# Nanobody mutations against a DUF7793 domain-containing protein

The target was a DUF7793 domain-containing protein from Flavobacteriaceae.

Target sequence: MTSEKDIIQFDRAKLWTENGILFCQIRNTNVNLNLEIETLDNYINAVVKLCNGKPMPFLIDLRSSQGTILNPAAKLLAGNNDLKKLRLSEAFIINSIKMKLLINSYKRIFEPVTPFQIFDNLKDGLEYCIKIKNDYYDGER

Starting nanobody, numbered sequentially along the chain: QVQLQESGGGLVQAGGSLRLSCAASGSISSLNSITWYRQAPGKQREWVATMMRSGEGYYASSVEGRFTLSRDNAKNTVYLQMNSLKPEDTAVYYCNLWYRGREYWGQGTQVTVSS

The two are predicted to dock like this:
């Protein structure tokens, strides 16, 4: 039995599952690079594959990320039917006011449905995700 | 198939210490995250602590500073050292593992802290 693939690595992102949480670490260090549709589509496909039909809270680490998301990419992320079924909540981990404003704008304009919170450290984001996961799966018993 | 076995529970006076163990066995190639939960009678199960794959531990506010996670990878075992125990810590303690998209639970070990 070989180790199962629960990590998918891209040039500027690492995606994995751990403890029933979908982790997404974005490392876009070039402020002039925006998230392109094709790249986002690849990330979405990876998330769907990693979750494998199990809804999860998403922990999205943006502390090493700069740049923005263009309207077509934001619409794709917000409107993807598979993601709607899988993302129970979103914990965004940030270290800048720019990123906080970006996230709030994205949530207000494109994706107001999925519950979310914004954190400045991994521990608080993890605790939030653990609570969401437990509330969801404890109802299944 | 993966099995989890908790051990180390018991009766202890307030202020005392216990060390719980969670051993994973079966079709498992390496230890992923292990999480400790506890459930007191009549209450919802609550998160206690998580040992991440990296080896870093995270703790609920109610136990932080008193409980410490450690891991023995050779034995596929995670330990929960519980110090300065309080009657409020009385519960059945469960370990939990997510492995290859499936969730596994141990049977639980009782911890009783008397005043």
């Amino acid at each position: 039995m070989t180790s199962e693939k629960d990590i998918i690595q891209f040039d500027r992102a690492k995606l994995w599952t751990e403890n029933g949480i979908l982790f997404c670490q974005i490392r876009n260090t070039n402020v002039n690079l925006n998230l392109e549709i094709e790249t986002l589509d690849n990330y979405i496909n990876a998330v769907v594959k990693l979750c494998n039909g199990k809804p999860m809270p998403f922990l999205i680490d943006l502390r090493s990320s700069q740049g923005t998301i263009l309207n077509p990419a934001a619409k794709l992320l917000a409107g993807n039917n598979d993601l709607k079924k899988l993302r129970l909540s979103e914990a965004f981990i940030i270290n800048s006011i720019k990123m906080k404003l970006l996230i709030n704008s994205y949530k207000r304009i494109f994706e107001p449905v999925t519950p979310f919170q914004i954190f400045d450290n991994l521990k608080d984001g993890l605790e939030y995700c653990i609570k969401i996961k437990n509330d969801y799966y404890d109802g299944e018993r | 198939q993966v099995q989890l076995q908790e051990s180390g529970g018991g009766l202890v006076q307030a202020g005392g210490s216990l060390r719980l163990s969670c051993a994973a066995s079966g079709s498992i190639s390496s230890l992923n995250s292990i999480t400790w939960y506890r459930q007191a009678p009549g209450k919802q199960r609550e998160w206690v602590a998580t040992m991440m794959r990296s080896g870093e531990g995270y703790y609920a506010s109610s136990v932080e500073g008193r409980f410490t996670l450690s891991r023995d990878n050779a034995k596929n075992t995670v330990y929960l050292q519980m110090n300065s125990l309080k009657p409020e810590d009385t519960a059945v303690y469960y370990c939990n593992l997510w492995y290859r998209g499936r969730e596994y639970w141990g049977q639980g070990t009782q911890v009783t802290v008397s005043s």

Every structure and binding outcome here was computed, not measured.

## Trial 1: Ser29→Asn, Thr35→His, Arg100→Tyr

There was reason to expect that these mutations would make binding much weaker. Thr35 had hydrogen-bonded to target Asn19, whereas His35 only grazed target Pro115 in a shifted pose. Tyr100 settled against target Gly139, and position 29 stayed uninvolved. Binder Tyr37 and Arg45 lost their links to target Asn134 and Asp138. The bulkier histidine may have displaced the binder, so the starting design was kept.

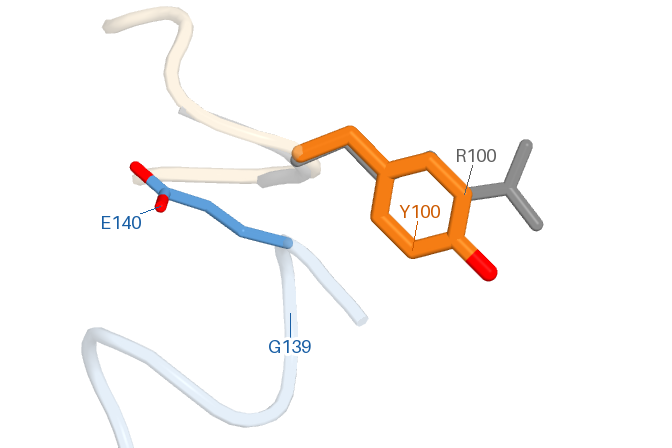
Arg100→Tyr near target Gly139 and Glu140, with the old binder laid onto the new pose (old side chain gray, new orange, target residues blue). Only one of the repeated predictions is pictured each time, with dashes for its possible hydrogen bonds; the description keeps to bonds found in a majority of the models.

## Trial 2: Ser33→Pro, Met52→His, Tyr58→Arg

The predicted summary for this trio was a major setback. No reliable binding arrangement emerged. Previously, Ser33 had rested on target Glu18, Met52 on target Glu18 and Phe23, and Tyr58 on target Leu122, Lys123 and Leu126. Histidine and arginine plausibly suited these largely hydrophobic contacts poorly, while proline could have distorted CDR1.

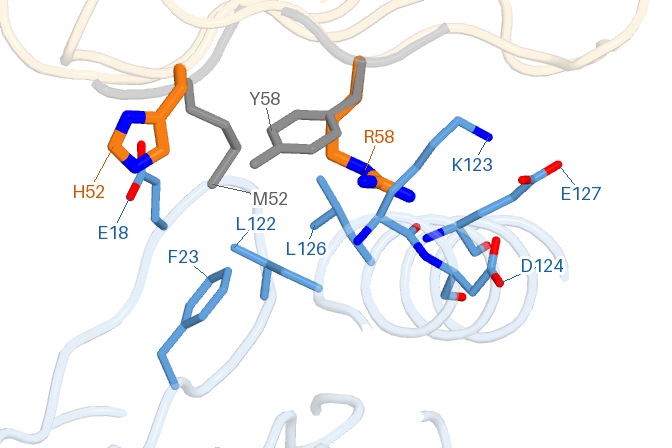
Met52→His and Tyr58→Arg, overlaid on the earlier pose near target Glu18, Phe23, Leu122, Lys123 and Leu126.

## Trial 3: Arg53→His, Tyr59→Gln, Glu103→Tyr

Should the binder carry these mutations, its affinity was predicted to fall. His53 in CDR2 still touched and backbone-bonded to target Glu18, but lost arginine's salt bridge to target Asp6 and hydrogen bond to the target Thr17 backbone. Shorter and mostly uncharged, histidine probably could not replace them.

Tyr103 gained a hydrogen bond and packing with target Lys133, while binder Trp98 traded target Lys133 and Tyr137 for Met56. Position 59 still only brushed the target.

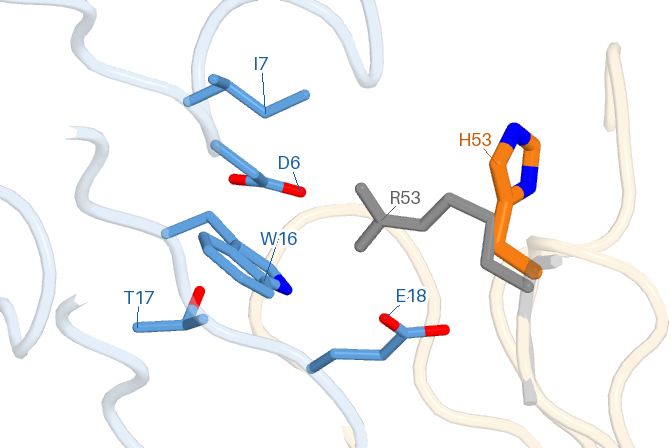
Arg53→His beside target Asp6, Thr17 and Glu18.

## Trial 4: Thr35→Tyr, Met52→His, Arg53→Asn

Binding-wise, this variant was predicted to be severely impaired. It could not be placed convincingly on the target. The replaced residues had bonded to or covered target Asp6, Thr17, Glu18, Asn19 and Phe23. Tyrosine may have crowded position 35, and asparagine lacked Arg53's charge and reach, but the effects could not be separated.

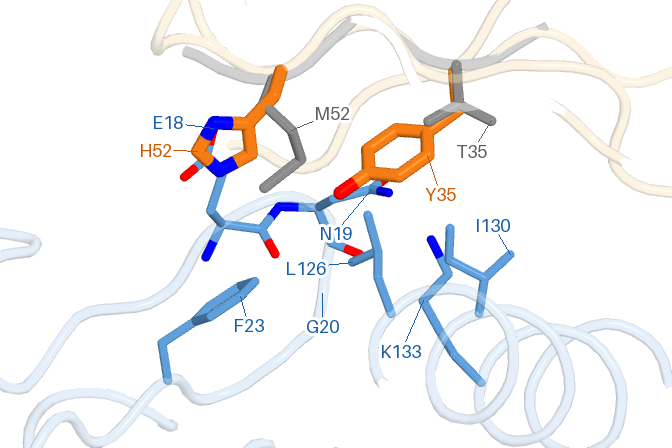
Thr35→Tyr and Met52→His, overlaid on the earlier pose near target Glu18, Asn19 and Phe23.

## Trial 5: Ser33→Asp, Tyr58→Pro

These mutations rendered the binder far less potent at binding the target, according to the prediction. No dependable pose was found. Aspartate would have put a negative charge where Ser33 met the acidic target Glu18. Proline removed the ring that lay on the target helix bearing Leu122 and Leu126, and could also have strained the binder's backbone.

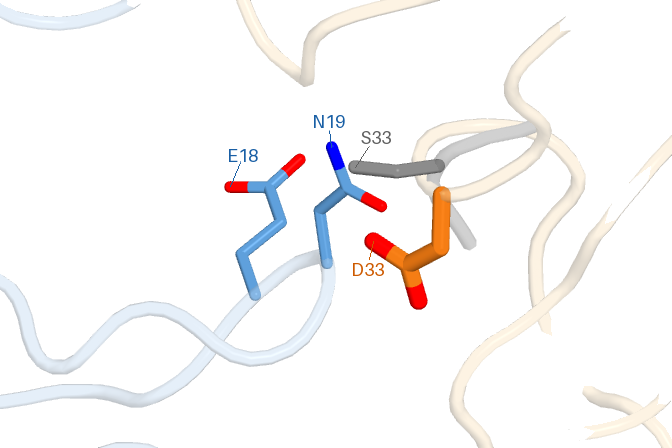
Ser33→Asp, overlaid on the earlier pose near target Glu18 and Asn19.

## Trial 6: Arg53→Lys, Tyr58→Pro

There was reason to expect far weaker binding from this pair. The modelled complex was again uncertain. Lysine retained a positive charge to offer target Asp6, but lacked the forked group that lets arginine bond in several directions. With Pro58 also present, the trial could not show whether lysine alone was tolerable.

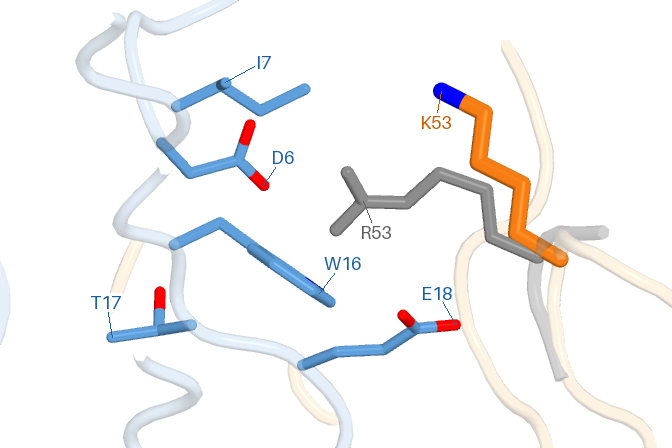
Arg53→Lys, overlaid on the earlier pose near target Asp6, Thr17 and Glu18.

## Trial 7: Tyr59→Val, Gly101→Phe

In summary, these mutations were a predicted improvement. Gly101 in CDR3 had scarcely reached target Lys54, whereas Phe101 packed against target Asn52 and Met56. Val59, like the tyrosine, only skimmed target Lys123. An aromatic ring covering a methionine was the likelier source of the gain, though neither mutation was tested alone. Both were carried forward into the best design so far.

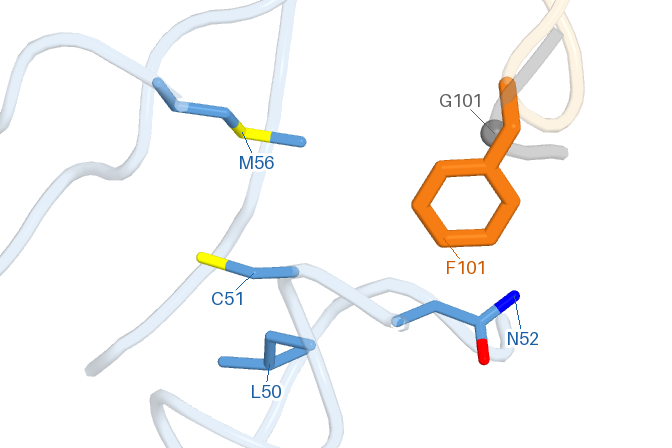
Gly101→Phe beside target Leu50, Cys51, Asn52 and Met56.

## Trial 8: Ile34→Val, Thr50→Leu, Arg100→Asn

With these mutations, the binder's affinity was expected to hold roughly steady. Thr50 in CDR2 had only grazed target Asn19 and Ile130, and the longer leucine packed on target Asn19 and Leu126. However, binder Ser33 lost a hydrogen bond it had acquired to target Glu18, perhaps offsetting that gain. Positions 34 and 100 made no lasting contact before or after. Nothing was carried forward.

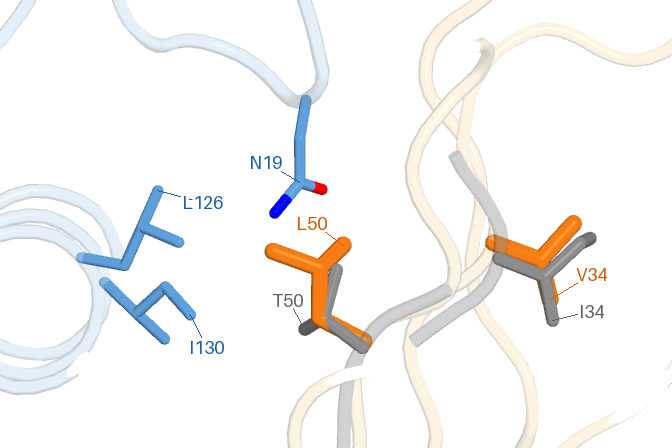
Thr50→Leu and Ile34→Val, with target Asn19, Leu126 and Ile130.

## Trial 9: Val59→Tyr, Phe101→Asn, Glu103→Asp

In terms of predicted binding, this variant was badly impaired. It had no trustworthy pose. Asparagine removed the ring lying on target Asn52 and Met56, while positions 59 and 103 had offered little or no contact. Yet the starting design had docked with Tyr59 and no ring at 101, so lost packing was an incomplete explanation.

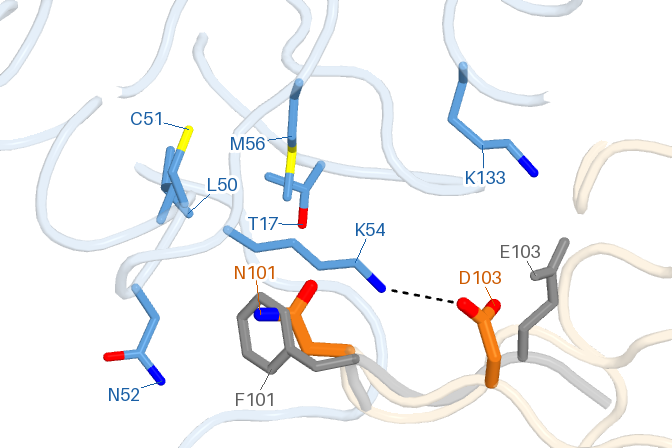
Phe101→Asn and Glu103→Asp, with target Asn52, Lys54, Met56 and Lys133.

## Trial 10: Ser33→Asn, Trp98→Tyr

This pair rendered the binder much less potent in the binding prediction. Its position on the target was unresolved. Trp98 in CDR3 had spanned target Asn19, Gly20, Lys54, Lys133 and Tyr137, a surface that tyrosine's single ring might not cover. Ser33 had fitted against target Glu18 and Asn19, hydrogen-bonding to the former, and asparagine may have been too large there.

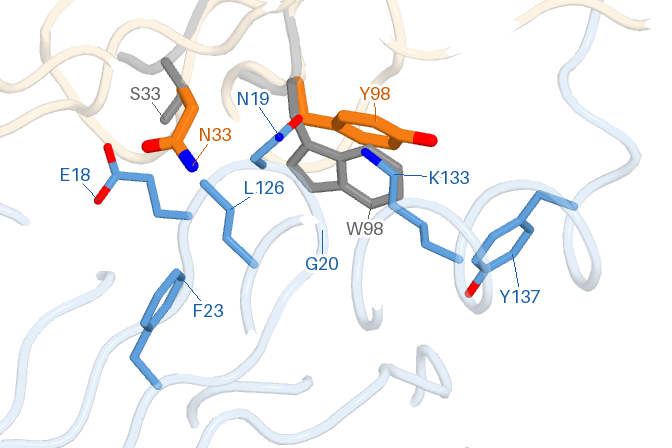
Trp98→Tyr and Ser33→Asn, overlaid on the earlier pose near target Glu18, Asn19, Gly20, Lys133 and Tyr137.

## Trial 11: Ser29→Phe, Thr35→Ser, Thr50→Leu

There was reason to expect that these mutations would strengthen binding. Binder Leu50 again packed on target Asn19 and Leu126, and Ser35 preserved threonine's hydrogen bond to Asn19. Position 29 made no stable contact. Binder Ser61 and the Val59 backbone gained hydrogen bonds to target Glu127 and Lys123, respectively, while Ser33 lost its bond to target Glu18.

Leu50 had brought no net gain in trial 8, so its companions probably mattered, with the smaller Ser35 perhaps making room. This became the best design so far.

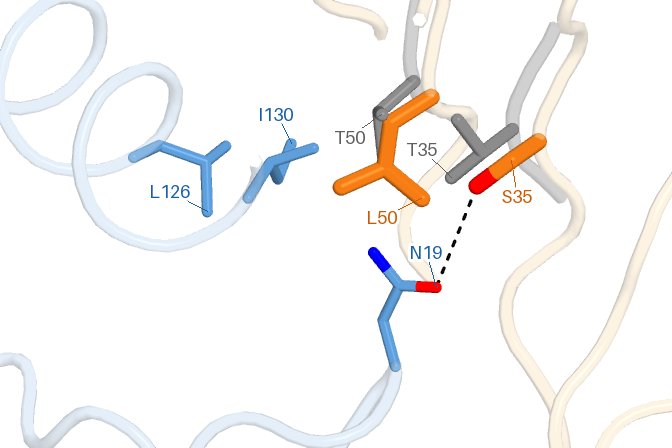
Thr50→Leu and Thr35→Ser near target Asn19, Leu126 and Ile130.

## Trial 12: Met52→Tyr, Phe101→Thr

The computed summary for this pair was a large setback. Tyr52 kept methionine's contacts with target Glu18 and Phe23 and added Leu126. Thr101 retained target Lys54 but lost Asn52 and Met56. Binder Ser33 regained its bond to target Glu18, while Ser61 lost one to target Lys123. The reduced CDR3 packing may have hurt, or the rigid tyrosine may have fitted less well than flexible methionine despite touching more.

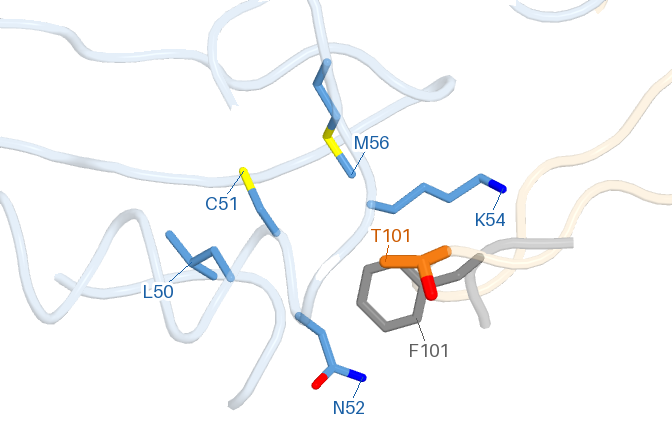
Phe101→Thr beside target Asn52, Lys54 and Met56.

## Trial 13: Ile34→Val, Arg100→Asn, Glu103→Asp

Should the binder carry these three mutations, its affinity was predicted to rise. Arg100 had come to lie near target Lys5, and neutral asparagine removed that pairing of positive charges. Position 103 switched its salt bridge from target Arg141 to Lys133, while position 34 remained uninvolved. Binder Trp98 gained target Thr17 and Met56 but left Lys54, and Ser35 and Val59 lost their hydrogen bonds to the target.

Val34 and Asn100 had brought no net gain in trial 8, when that charge conflict was absent, so relieving it may have helped here. All three entered the best design so far.

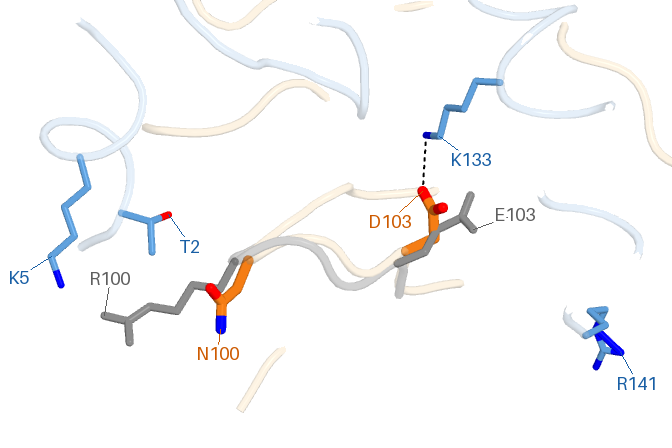
Glu103→Asp and Arg100→Asn, with target Lys5, Lys133 and Arg141.

## Trial 14: Asn32→Gly, Asn100→Arg, Phe101→Gly

Binding-wise, this variant was predicted to be essentially unchanged. Gly101 gave up packing on target Cys51, Asn52, Lys54 and Met56, and Asp103 lost its salt bridge. Arg100 lightly touched target Ser3, Lys5 and Asp6, while position 32 made no steady contact.

Binder Val59 regained its backbone bond to target Lys123, and Trp98 traded target Met56 for Glu18, possibly compensating. Phe101 and Asn100 thus appeared dispensable in this combination, although the best design so far kept them.

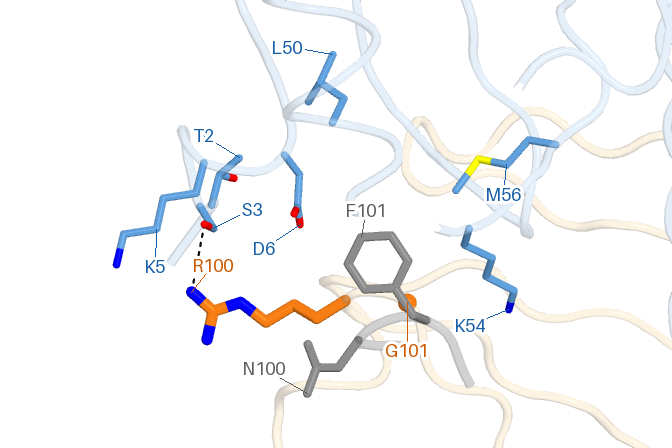
Phe101→Gly and Asn100→Arg, with target Ser3, Lys5, Asp6, Lys54 and Met56.

## Trial 15: Leu31→Ser, Asn32→Ser, Tyr99→Ser

These serines rendered the modelled binder neither more nor less potent at binding. None held a target contact, although Leu31 had rested on target Met1 and Ser3, and Tyr99 had brushed target Thr2. Binder Phe101 gained target Thr17, Trp98 again traded target Met56 for Glu18, and Asp103 lost its salt bridge. Contacts with the target's N-terminus seemed to contribute little. The mutations were not kept.

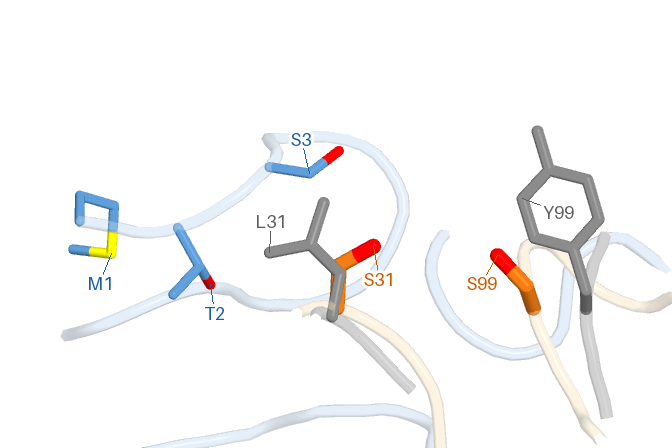
Leu31→Ser and Tyr99→Ser near target Met1, Thr2 and Ser3.

## Trial 16: Ser33→Asp, Leu50→Pro, Tyr58→Asn

There was reason to expect these mutations to weaken binding greatly. No credible docking arrangement remained. Aspartate again risked repelling target Glu18, proline replaced the leucine resting on target Asn19, and asparagine removed the ring covering target Leu122, Lys123 and Leu126. Any of these could have been responsible.

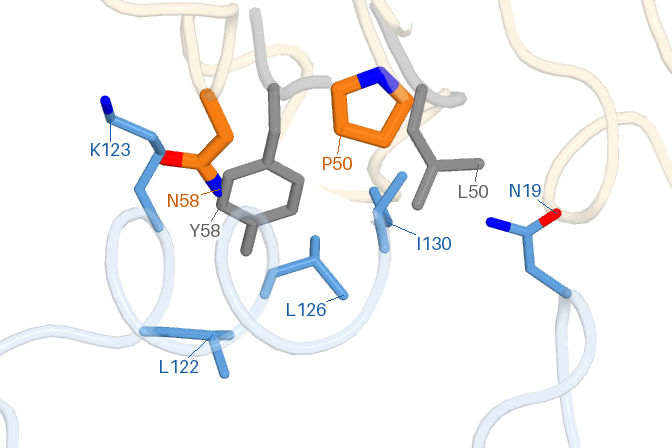
Tyr58→Asn and Leu50→Pro, overlaid on the earlier pose near target Asn19, Leu122, Lys123 and Leu126.

## Trial 17: Asn32→Phe, Leu50→Ala

The summary for this pair was a substantial predicted setback. Ala50 hardly reached target Asn19, where leucine had packed, and Phe32 found no stable partner. Binder Trp98 and Asp103 changed contacts as in trial 15, where that had been tolerated. Alanine may have left a cavity, but Thr50 had managed with little contact, so a disturbance of CDR1 by Phe32 was also possible.

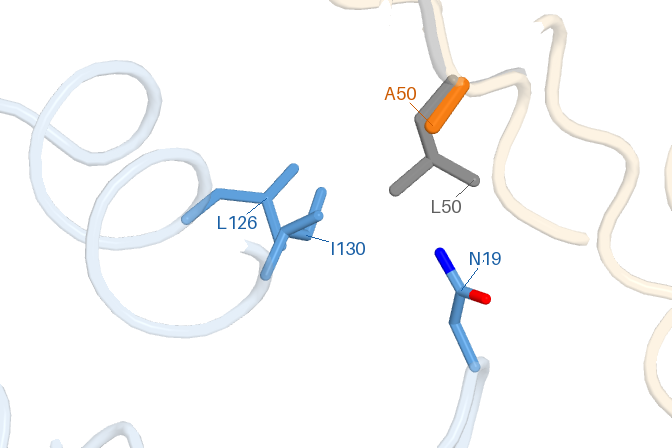
Leu50→Ala near target Asn19, Leu126 and Ile130.

## The final design and the target's preferences

The best design overall came from trial 13. It carried Ser29→Phe, Ile34→Val, Thr35→Ser, Thr50→Leu, Tyr59→Val, Arg100→Asn, Gly101→Phe and Glu103→Asp. It was predicted to bind far better than the starting nanobody, with a confidently modelled interface.

Final sequence: QVQLQESGGGLVQAGGSLRLSCAASGSIFSLNSVSWYRQAPGKQREWVALMMRSGEGYVASSVEGRFTLSRDNAKNTVYLQMNSLKPEDTAVYYCNLWYNFRDYWGQGTQVTVSS

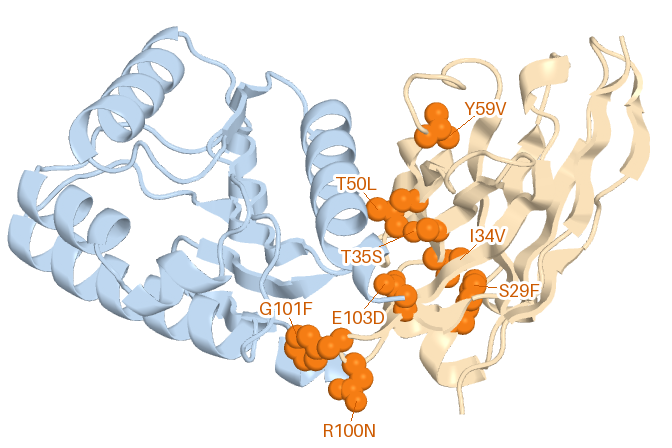
The final complex, with the target pale blue, the binder pale orange and side chains that differ from the start as orange spheres.

Because mutations always came in groups, preferences at single positions remained inferences. Around target Thr17 to Gly20, the predictions favored small binder residues at 33 and 35, leucine at 50 and a broad tryptophan at 98. They also favored flexible Met52 against target Phe23, and Arg53 forming salt bridges to target Asp6 and Glu18.

Along the target's helical stretch from Leu122 to Asn134, they favored aromatic Tyr58. The framework supplied packing from Trp47 and Tyr37 and polar links from Tyr37, Ser61 and Glu64, although these were never varied. At the edge, Phe101 against target Met56, neutral Asn100 and acidic Asp103 accompanied gains, but their contacts appeared optional.

The predictions argued against larger or acidic residues at binder position 33, rings at 35 or 52, proline at the CDR contact sites, very small side chains at 50, and giving up Arg53, Tyr58 or Trp98.